# Tuning a helical minibinder against osmotically inducible protein C

The target was osmotically inducible protein C from Bacteroidota.

Target sequence: MLEYEINAHVLNGGIARAKANQSEIMFDATSGRDEVLPNPAELLLTSLAACMLKNVQRYSEILNISYRKARISIDGKRNDNPPFISEINYTLEIDTDENERTIVTLHKNILKFGTITNTLGKACKLEGTIRIVKY

Starting binder sequence: DNHYTREELIEMLRELLSIMKELKEEAEKIGNPDMQQILEVLMSNAEDYLEEFEEDDDIDDDELEEVELAIRYIRRVIKELEEALREEAQ

Computed backbone of the complex, before any changes:
Amino acid sequence: MLEYEINAHVLNGGIARAKANQSEIMFDATSGRDEVLPNPAELLLTSLAACMLKNVQRYSEILNISYRKARISIDGKRNDNPPFISEINYTLEIDTDENERTIVTLHKNILKFGTITNTLGKACKLEGTIRIVKY
Amino acid sequence: DNHYTREELIEMLRELLSIMKELKEEAEKIGNPDMQQILEVLMSNAEDYLEEFEEDDDIDDDELEEVELAIRYIRRVIKELEEALREEAQ
Repeated sequence: MLEYEINAHVLNGGIARAKANQSEIMFDATSGRDEVLPNPAELLLTSLAACMLKNVQRYSEILNISYRKARISIDGKRNDNPPFISEINYTLEIDTDENERTIVTLHKNILKFGTITNTLGKACKLEGTIRIVKY
Repeated sequence: DNHYTREELIEMLRELLSIMKELKEEAEKIGNPDMQQILEVLMSNAEDYLEEFEEDDDIDDDELEEVELAIRYIRRVIKELEEALREEAQ
């Protein structure tokens, strides 16, 4: 069983820092909206992006799929009463010479075996597409 | 064109699933999570092919060839994992 731990604290003015592994992530913990730093919703969407991009690499290796680059765009909608993320939509773009059927298979595996993907899929409406692009 | 009929590919997929199930149990015994994940993914994909063959009567030659190539790849991975398991047992 894999277990995870992070530690975080507020700095001056509501800017905050989290230590994860050997890295630091700065974020907005103000009562309003910081001009620069990501807020909690954006951190949530970022964790999904990390999960999906990491799994593009992992399942491409397992399934013998070749690609050059992967990019993802994610947006989310916040319900106000009660507050929660009700919808998340993504577009995953793969620069590859593989055919569309292969990329559909990759997408199925990312959805089936992704930890954050499965967690968020149980919590809200999670939808998206994968497509081949050439850069 | 492909060398195998739909029925032959189904039998091959079932045989591979049986072999991979045994290998996954061995990988669990020795505590090798990387091998377990590889086998779980390949087994899931083989099961998807079987389900598609059982539910879809209109499978074209390109799909049959794709499955044949996947079977050849899975057999190669099985050989590599069996060799790795023998080395860890020593």

All structures and binding effects here were computed rather than measured, and the predictions may be mistaken.

## Around the target's I62 and R58

The first design carried L42K/E63D. The binder's L42, on helix 2, had rested against the target's I62, while E63, on helix 3, had formed a salt bridge with the target's R101. Predicted affinity decreased sharply. The binder could not be placed reliably, so there were no new contacts to inspect. Putting a charged lysine beside a hydrophobic isoleucine was one plausible cause.

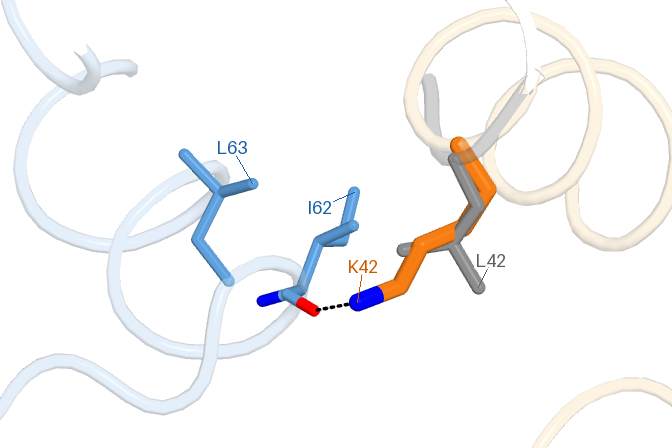
L42K is shown beside the target's I62 and L63, with the old side chain in gray, the new one in orange and target residues in blue. In every panel, a dashed line is a polar contact in that particular model; the description keeps to bonds found in a majority of the models.

Next came Y73N/R86A, both on helix 3. Y73 had hydrogen-bonded to the backbone of the target's I62 and leaned on its N64, whereas R86 had no lasting contact. Predicted affinity was essentially unchanged, and the starting sequence remained the running best. The new asparagine kept the backbone hydrogen bond, suggesting that a small polar side chain could do that part of the tyrosine's job.

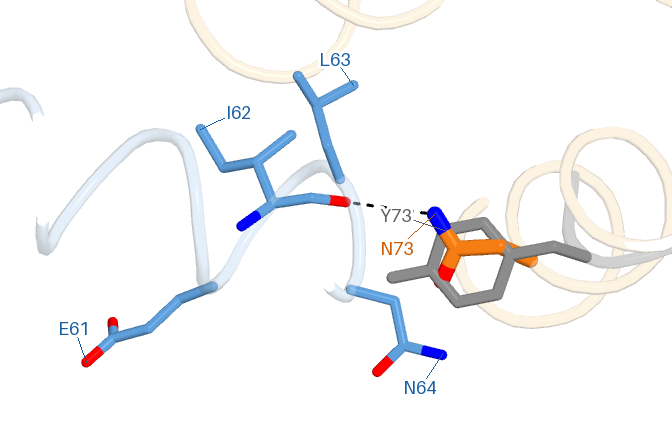
Y73N is shown with the target's E61, I62, L63 and N64.

In Q37E/E66D, the glutamine on helix 2 had hydrogen-bonded to the target's R58 and Y59 and touched I62, and the glutamate on helix 3 had paired with the target's R101. Predicted affinity increased, making this the running best. E37 formed a salt bridge with R58 and kept the bond to Y59, while D66 preserved the bridge to R101. An acid facing an arginine was a likely source of the gain, although the mutations were not separated and the binder's D48 also picked up a bridge to the target's K108.

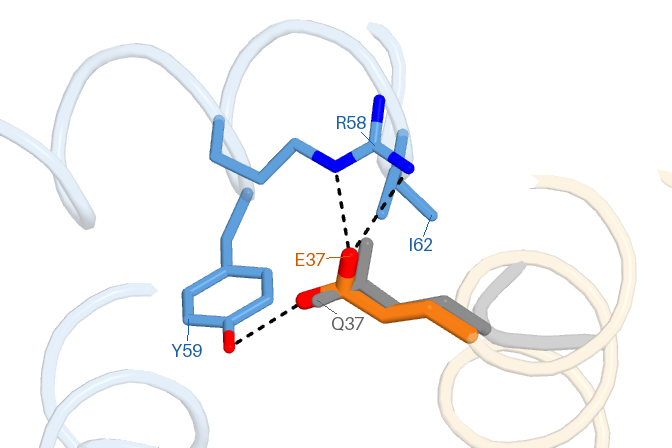
Q37E is shown with the target's R58, Y59 and I62.

Y73N/R76K followed on that background. Here Y73 had lain across the target's I62, L63 and N64, bonding to the backbone of E61 and I62, and R76 had only grazed N64. Predicted affinity increased again, and both mutations were carried forward. N73 retained the I62 backbone bond and the N64 contact, while K76 had no steady partner. These contacts did not explain the gain. Since the earlier Y73N design had been neutral, R76K or the changed background may have mattered.

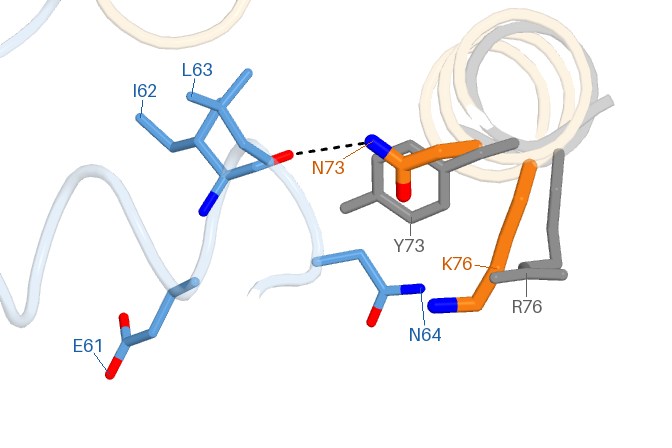
Y73N/R76K is shown with the target's E61 through N64.

## Helix 2 along the target's F113, I62 and R58

E40Y/D62Y replaced two peripheral acids: the binder's E40 had brushed the target's F113, and its D62 had brushed the target's R101. The result was a decrease in predicted affinity. Y40 settled against F113, but Y62 still hardly reached R101. The added aromatic contact may not have made up for removing negative charge near a site rich in arginine and lysine.

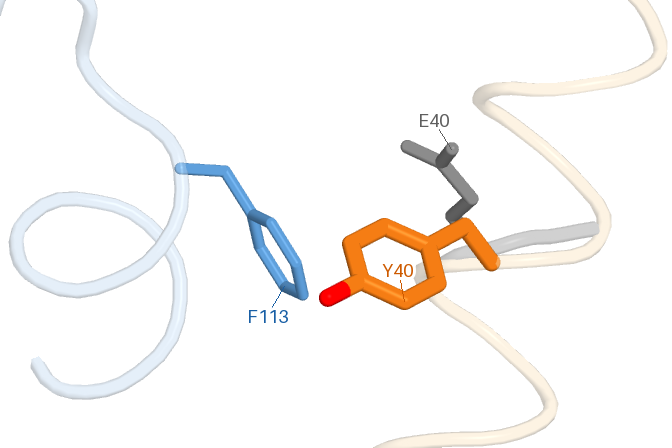
E40Y is shown next to the target's F113.

E40A/L42V shortened the same glutamate near the target's F113, along with the leucine that lay against the target's I62. Predicted affinity decreased steeply. A40 made contact with F113, but V42 only skimmed the target's I62 and L63. Valine was probably too short to fill the leucine's space, and it is also less at home in a helix, though the lost acid could have contributed.

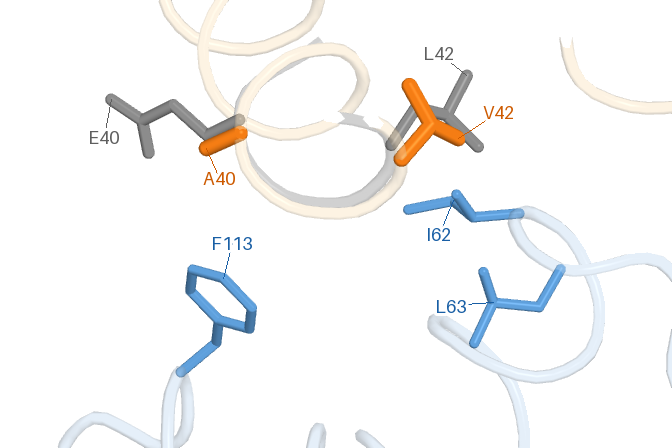
E40A/L42V is shown with the target's I62, L63 and F113.

The next design was D34W/E40D. D34 had held the target's R58 through a salt bridge and a backbone hydrogen bond, while E40 sat at the edge of the target's F113. A large decrease in predicted affinity followed. D40 touched F113, but the tryptophan scarcely met R58. Because position 40 kept its charge, losing the ion pair at position 34 seemed the likelier cause.

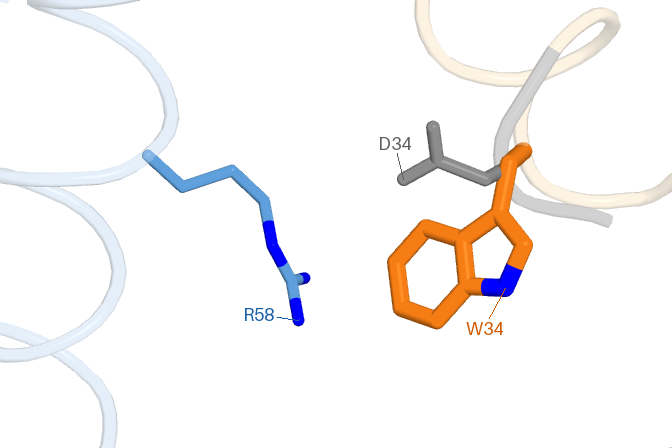
D34W is shown next to the target's R58.

I38L/L42F changed two helix 2 residues that had both pressed on the target's I62. Predicted affinity decreased greatly, and no dependable model of the complex emerged. Both replacements were hydrophobic, which hinted that side-chain shape and size mattered here too, but there were no contacts to confirm it.

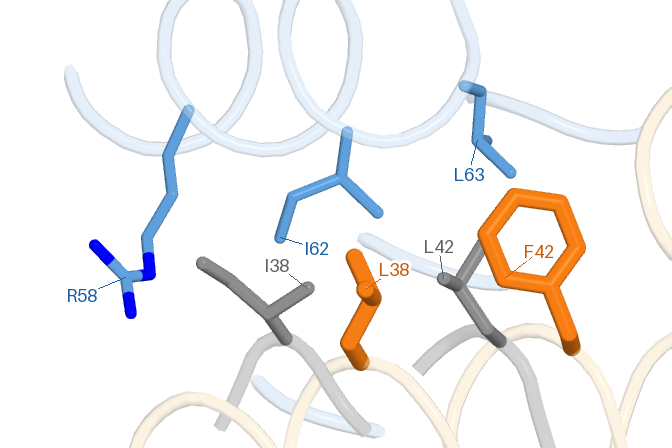
I38L/L42F is shown with the target's R58, I62 and L63.

## The hydrophobic center and the R101 edge

Before N45Q/E63F, the binder's N45 had hydrogen-bonded to the target's N109, and its E63 had only a glancing contact with the target's R101. This pair decreased predicted affinity. Q45 lay against the target's L63 instead, and F63 against R101, while the binder's S44 lost its contacts with the target's K112 and F113. The new packing may have nudged helix 2 away from those partners.

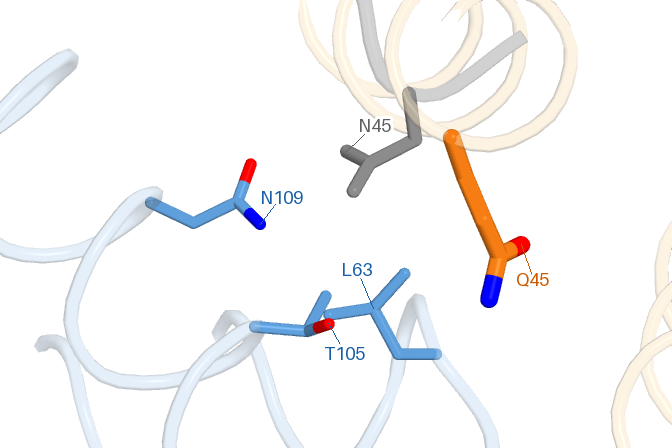
N45Q is shown with the target's L63, T105 and N109.

D34S/I38R altered the aspartate paired with the target's R58 and the isoleucine resting on the target's I62. Predicted affinity decreased. R38 still reached I62, presumably through the hydrocarbon part of its side chain, but S34 made no stable contact. Removing an acid and adding a base near R58 probably worsened the charge match.

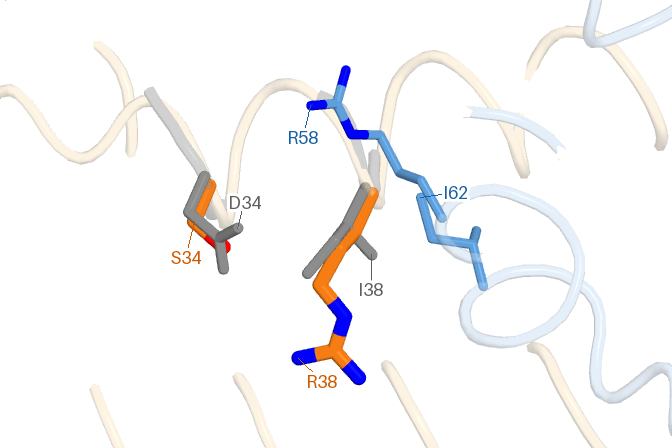
D34S/I38R is shown with the target's R58 and I62.

V41A/E63D involved the middle of helix 2, where V41 had nestled among the target's Y59, I62, L63 and F113, and the glutamate just within reach of the target's R101. Predicted affinity decreased by a wide margin. A41 touched only Y59, and the binder's E37 lost its hydrogen bond to that tyrosine. D63 gained a salt bridge with R101, but this apparently could not offset an underfilled hydrophobic center.

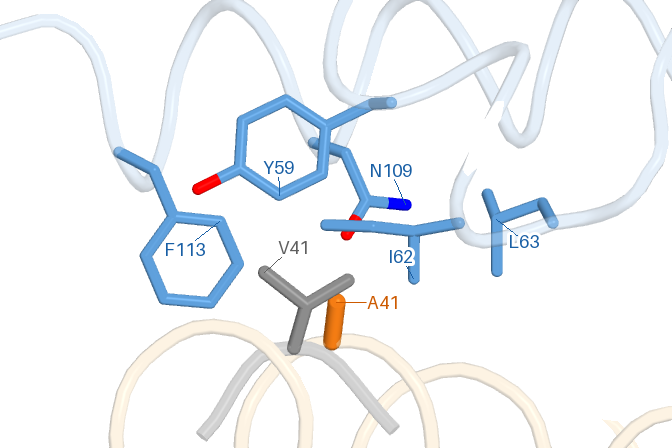
V41A is shown among the target's Y59, I62, L63, N109 and F113.

N2A/E63L combined a loop position that had no regular target contact with another change to the glutamate near the target's R101. There was a decrease in predicted affinity. The new leucine lay against R101, while the binder's S44 lost the target's F113 and its N45 lost the bond to the target's N109. With the loop residue still out of contact, this suggested that hydrophobic packing on R101 was not in itself a benefit.

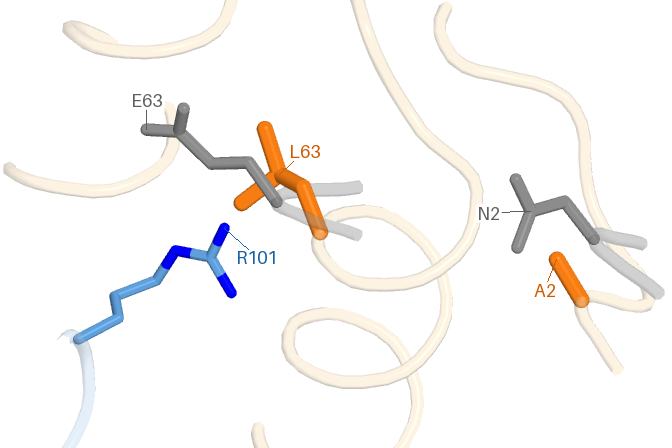
N2A/E63L is shown with the target's R101.

## The charged rim at the target's K112, R101 and R58

In S44D/E63I, the serine on helix 2 had hydrogen-bonded to the target's K112 and touched F113, and the glutamate had been skimming the target's R101. Predicted affinity increased, and this design became the running best. Both D44 and the binder's E40 formed salt bridges with K112, I63 rested on R101, and the binder's E37 gained packing against the target's Y59 and F113. Given the results with phenylalanine and leucine at binder position 63, the acids around K112 were an appealing explanation, but neither mutation was tested alone.

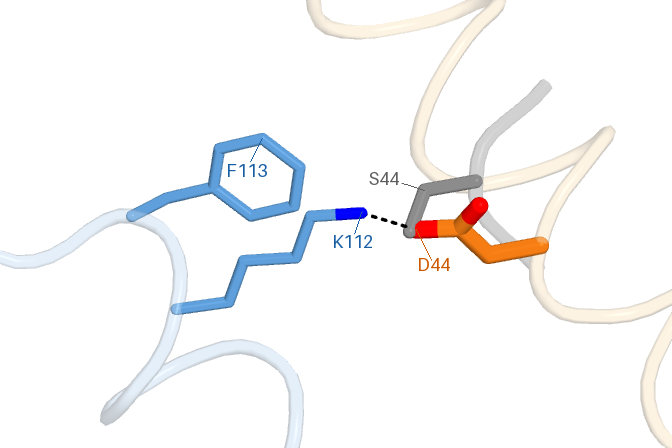
S44D is shown with the target's K112 and F113.

D34I/I63W then replaced the aspartate bridging to the target's R58 and the newly installed isoleucine on the target's R101. Predicted affinity decreased sharply. W63 stayed against R101, but I34 found no steady partner, and the binder's E40 lost its bridge to the target's K112. As in the other designs that replaced D34, the missing ion pair with R58 was a likely cost, possibly compounded by the tryptophan's bulk.

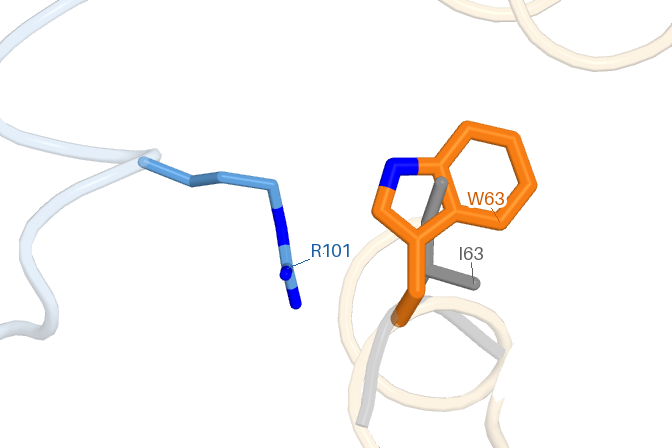
I63W is shown next to the target's R101.

E37F/D62E came next. E37 had paired with the target's R58, hydrogen-bonded to Y59 and touched F113, while the binder's D62 had only grazed the target's R101. The decrease in predicted affinity was large. F37 lay against R58, Y59 and F113 without the polar bonds, the binder's D34 also lost its bridge to R58, and E62 stayed marginal. Aromatic packing seemed a poor substitute for satisfying the arginine's charge.

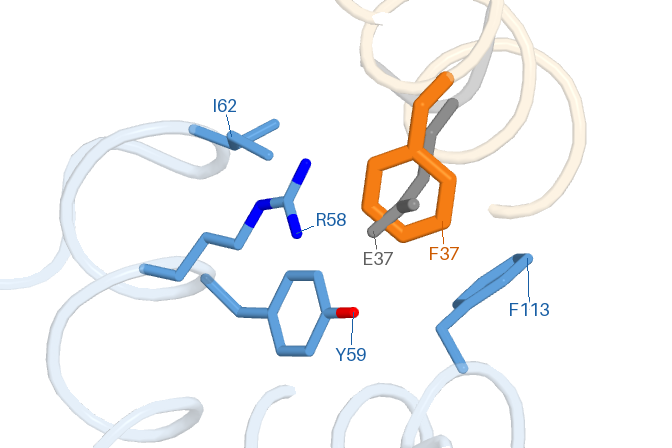
E37F is shown with the target's R58, Y59, I62 and F113.

I63E/D66Y changed two helix 3 neighbors of the target's R101: the isoleucine had leaned on it, and the aspartate had bridged to it while hydrogen-bonding to the target's N99. Predicted affinity decreased. E63 took over the salt bridge, and Y66 touched the target's R101 and T102 and bonded to T105. On helix 2, however, E37 lost packing and E40 lost its bridge to the target's K112, so the local gains may have come at the expense of the fit elsewhere.

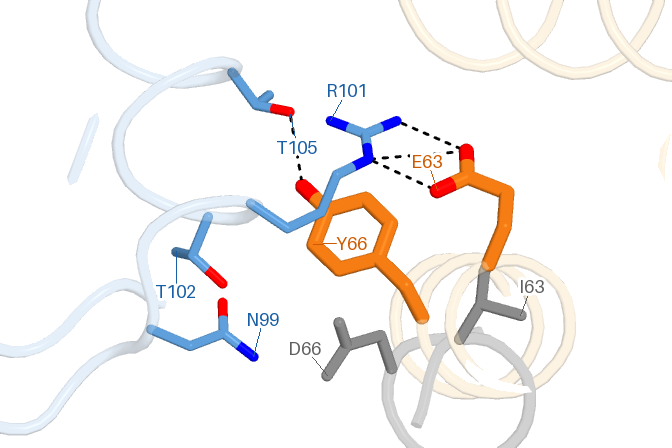
I63E/D66Y is shown with the target's N99, R101, T102 and T105.

## The binder's V41 and the surrounding polar contacts

V41L/D66S enlarged the valine seated among the target's Y59, I62, L63 and F113, and removed the acid that had engaged the target's N99 and R101. Predicted affinity decreased steeply. L41 kept the valine's partners and also reached the target's N109, whereas S66 lost R101 and hardly met N99. The lost salt bridge, crowding by the leucine, or both could have been responsible.

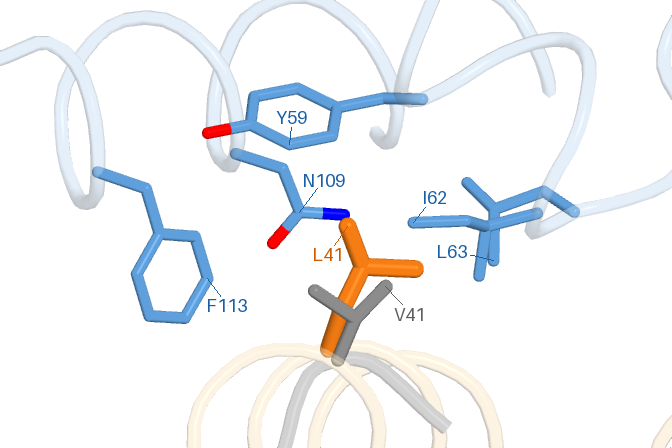
V41L is shown among the target's Y59, I62, L63, N109 and F113.

In E40R/N73Q, the glutamate had paired with the target's K112 and touched F113, and the asparagine had bonded to the target's I62 backbone while resting on N64. Predicted affinity showed a large decrease. Q73 kept those contacts and added the target's L63, while R40 kept F113 but lost the salt bridge. Repulsion between R40 and K112 was a reasonable suspect, although the longer glutamine may also have disturbed the center, where the binder's V41 lost touch with L63.

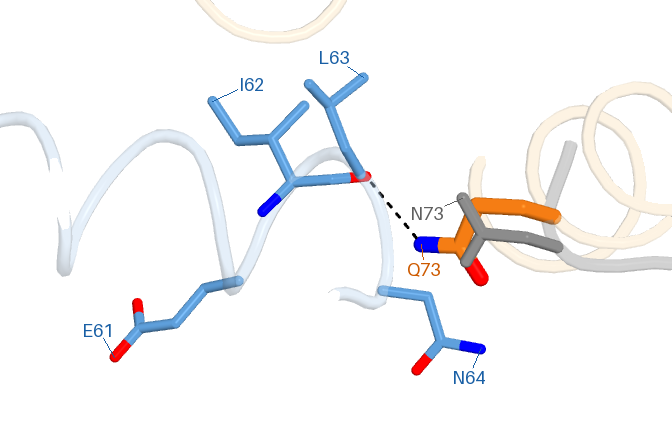
N73Q is shown with the target's E61, I62, L63 and N64.

E37K/V41A reversed the charge of the glutamate bound to the target's R58 and Y59, and trimmed the valine in the hydrophobic center. Predicted affinity decreased greatly. K37 touched only the target's F113 and A41 only Y59, while the binder's I63 and D66 lost their hold on the target's R101. Like charges near R58 and a gap in the center probably both worked against the complex.

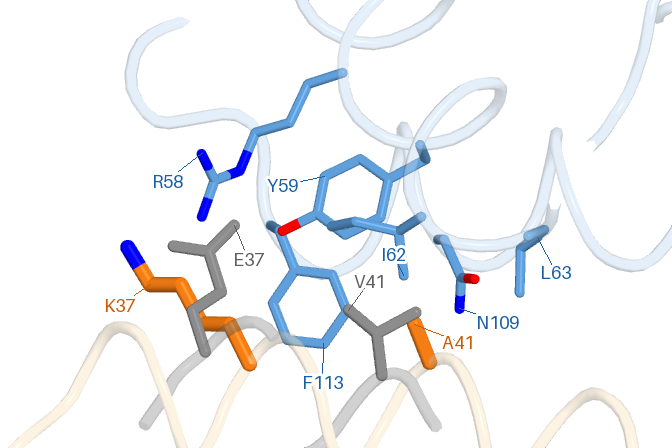
E37K/V41A is shown with the target's R58, Y59, I62, L63, N109 and F113.

## The whole interface

The overall best design was the one produced by S44D/E63I. It carried Q37E/S44D/E63I/E66D/Y73N/R76K relative to the start, with a large increase in predicted affinity and a confidently modelled interface.

Final binder sequence: DNHYTREELIEMLRELLSIMKELKEEAEKIGNPDMQEILEVLMDNAEDYLEEFEEDDDIDDDILEDVELAIRNIRKVIKELEEALREEAQ

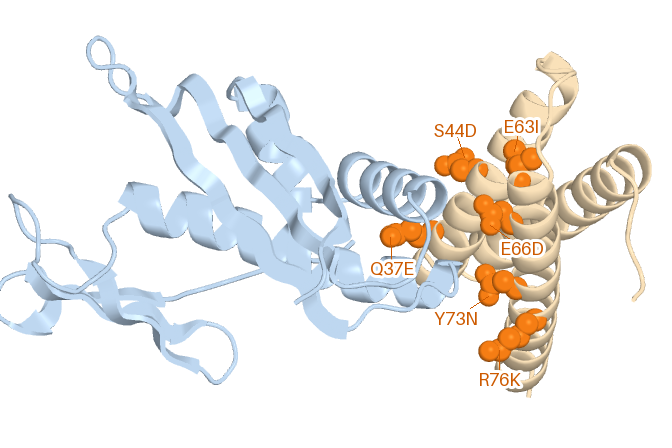
The final complex is shown with the target in pale blue, the binder in pale orange and the side chains that differ from the start as orange spheres.

The predictions favored a closely fitted hydrophobic center on helix 2. The binder's V41 sat among the target's Y59, I62, L63 and F113, and its I38 and L42 covered I62. Medium-sized aliphatic side chains suited these positions, and every design that shrank, enlarged or charged them had lower predicted affinity. Because mutations always came in pairs, such recurring patterns were better evidence than any single result.

Around that center, the predictions favored acids facing the target's basic residues: binder D34 and E37 for R58, E40 and D44 for K112, and D66 for R101. On helix 3, a compact asparagine at position 73 was enough to bond to the target's I62 backbone. Isoleucine at binder position 63 fitted against R101, though its own contribution, like that of the binder's K76, remained uncertain.

By these predictions, the things to avoid were a gap at binder position 41 or 42, positive charge at 37, 38, 40 or 42, and trading the rim's acids for bulky aromatic or other uncharged side chains, even when the replacement appeared to add contacts.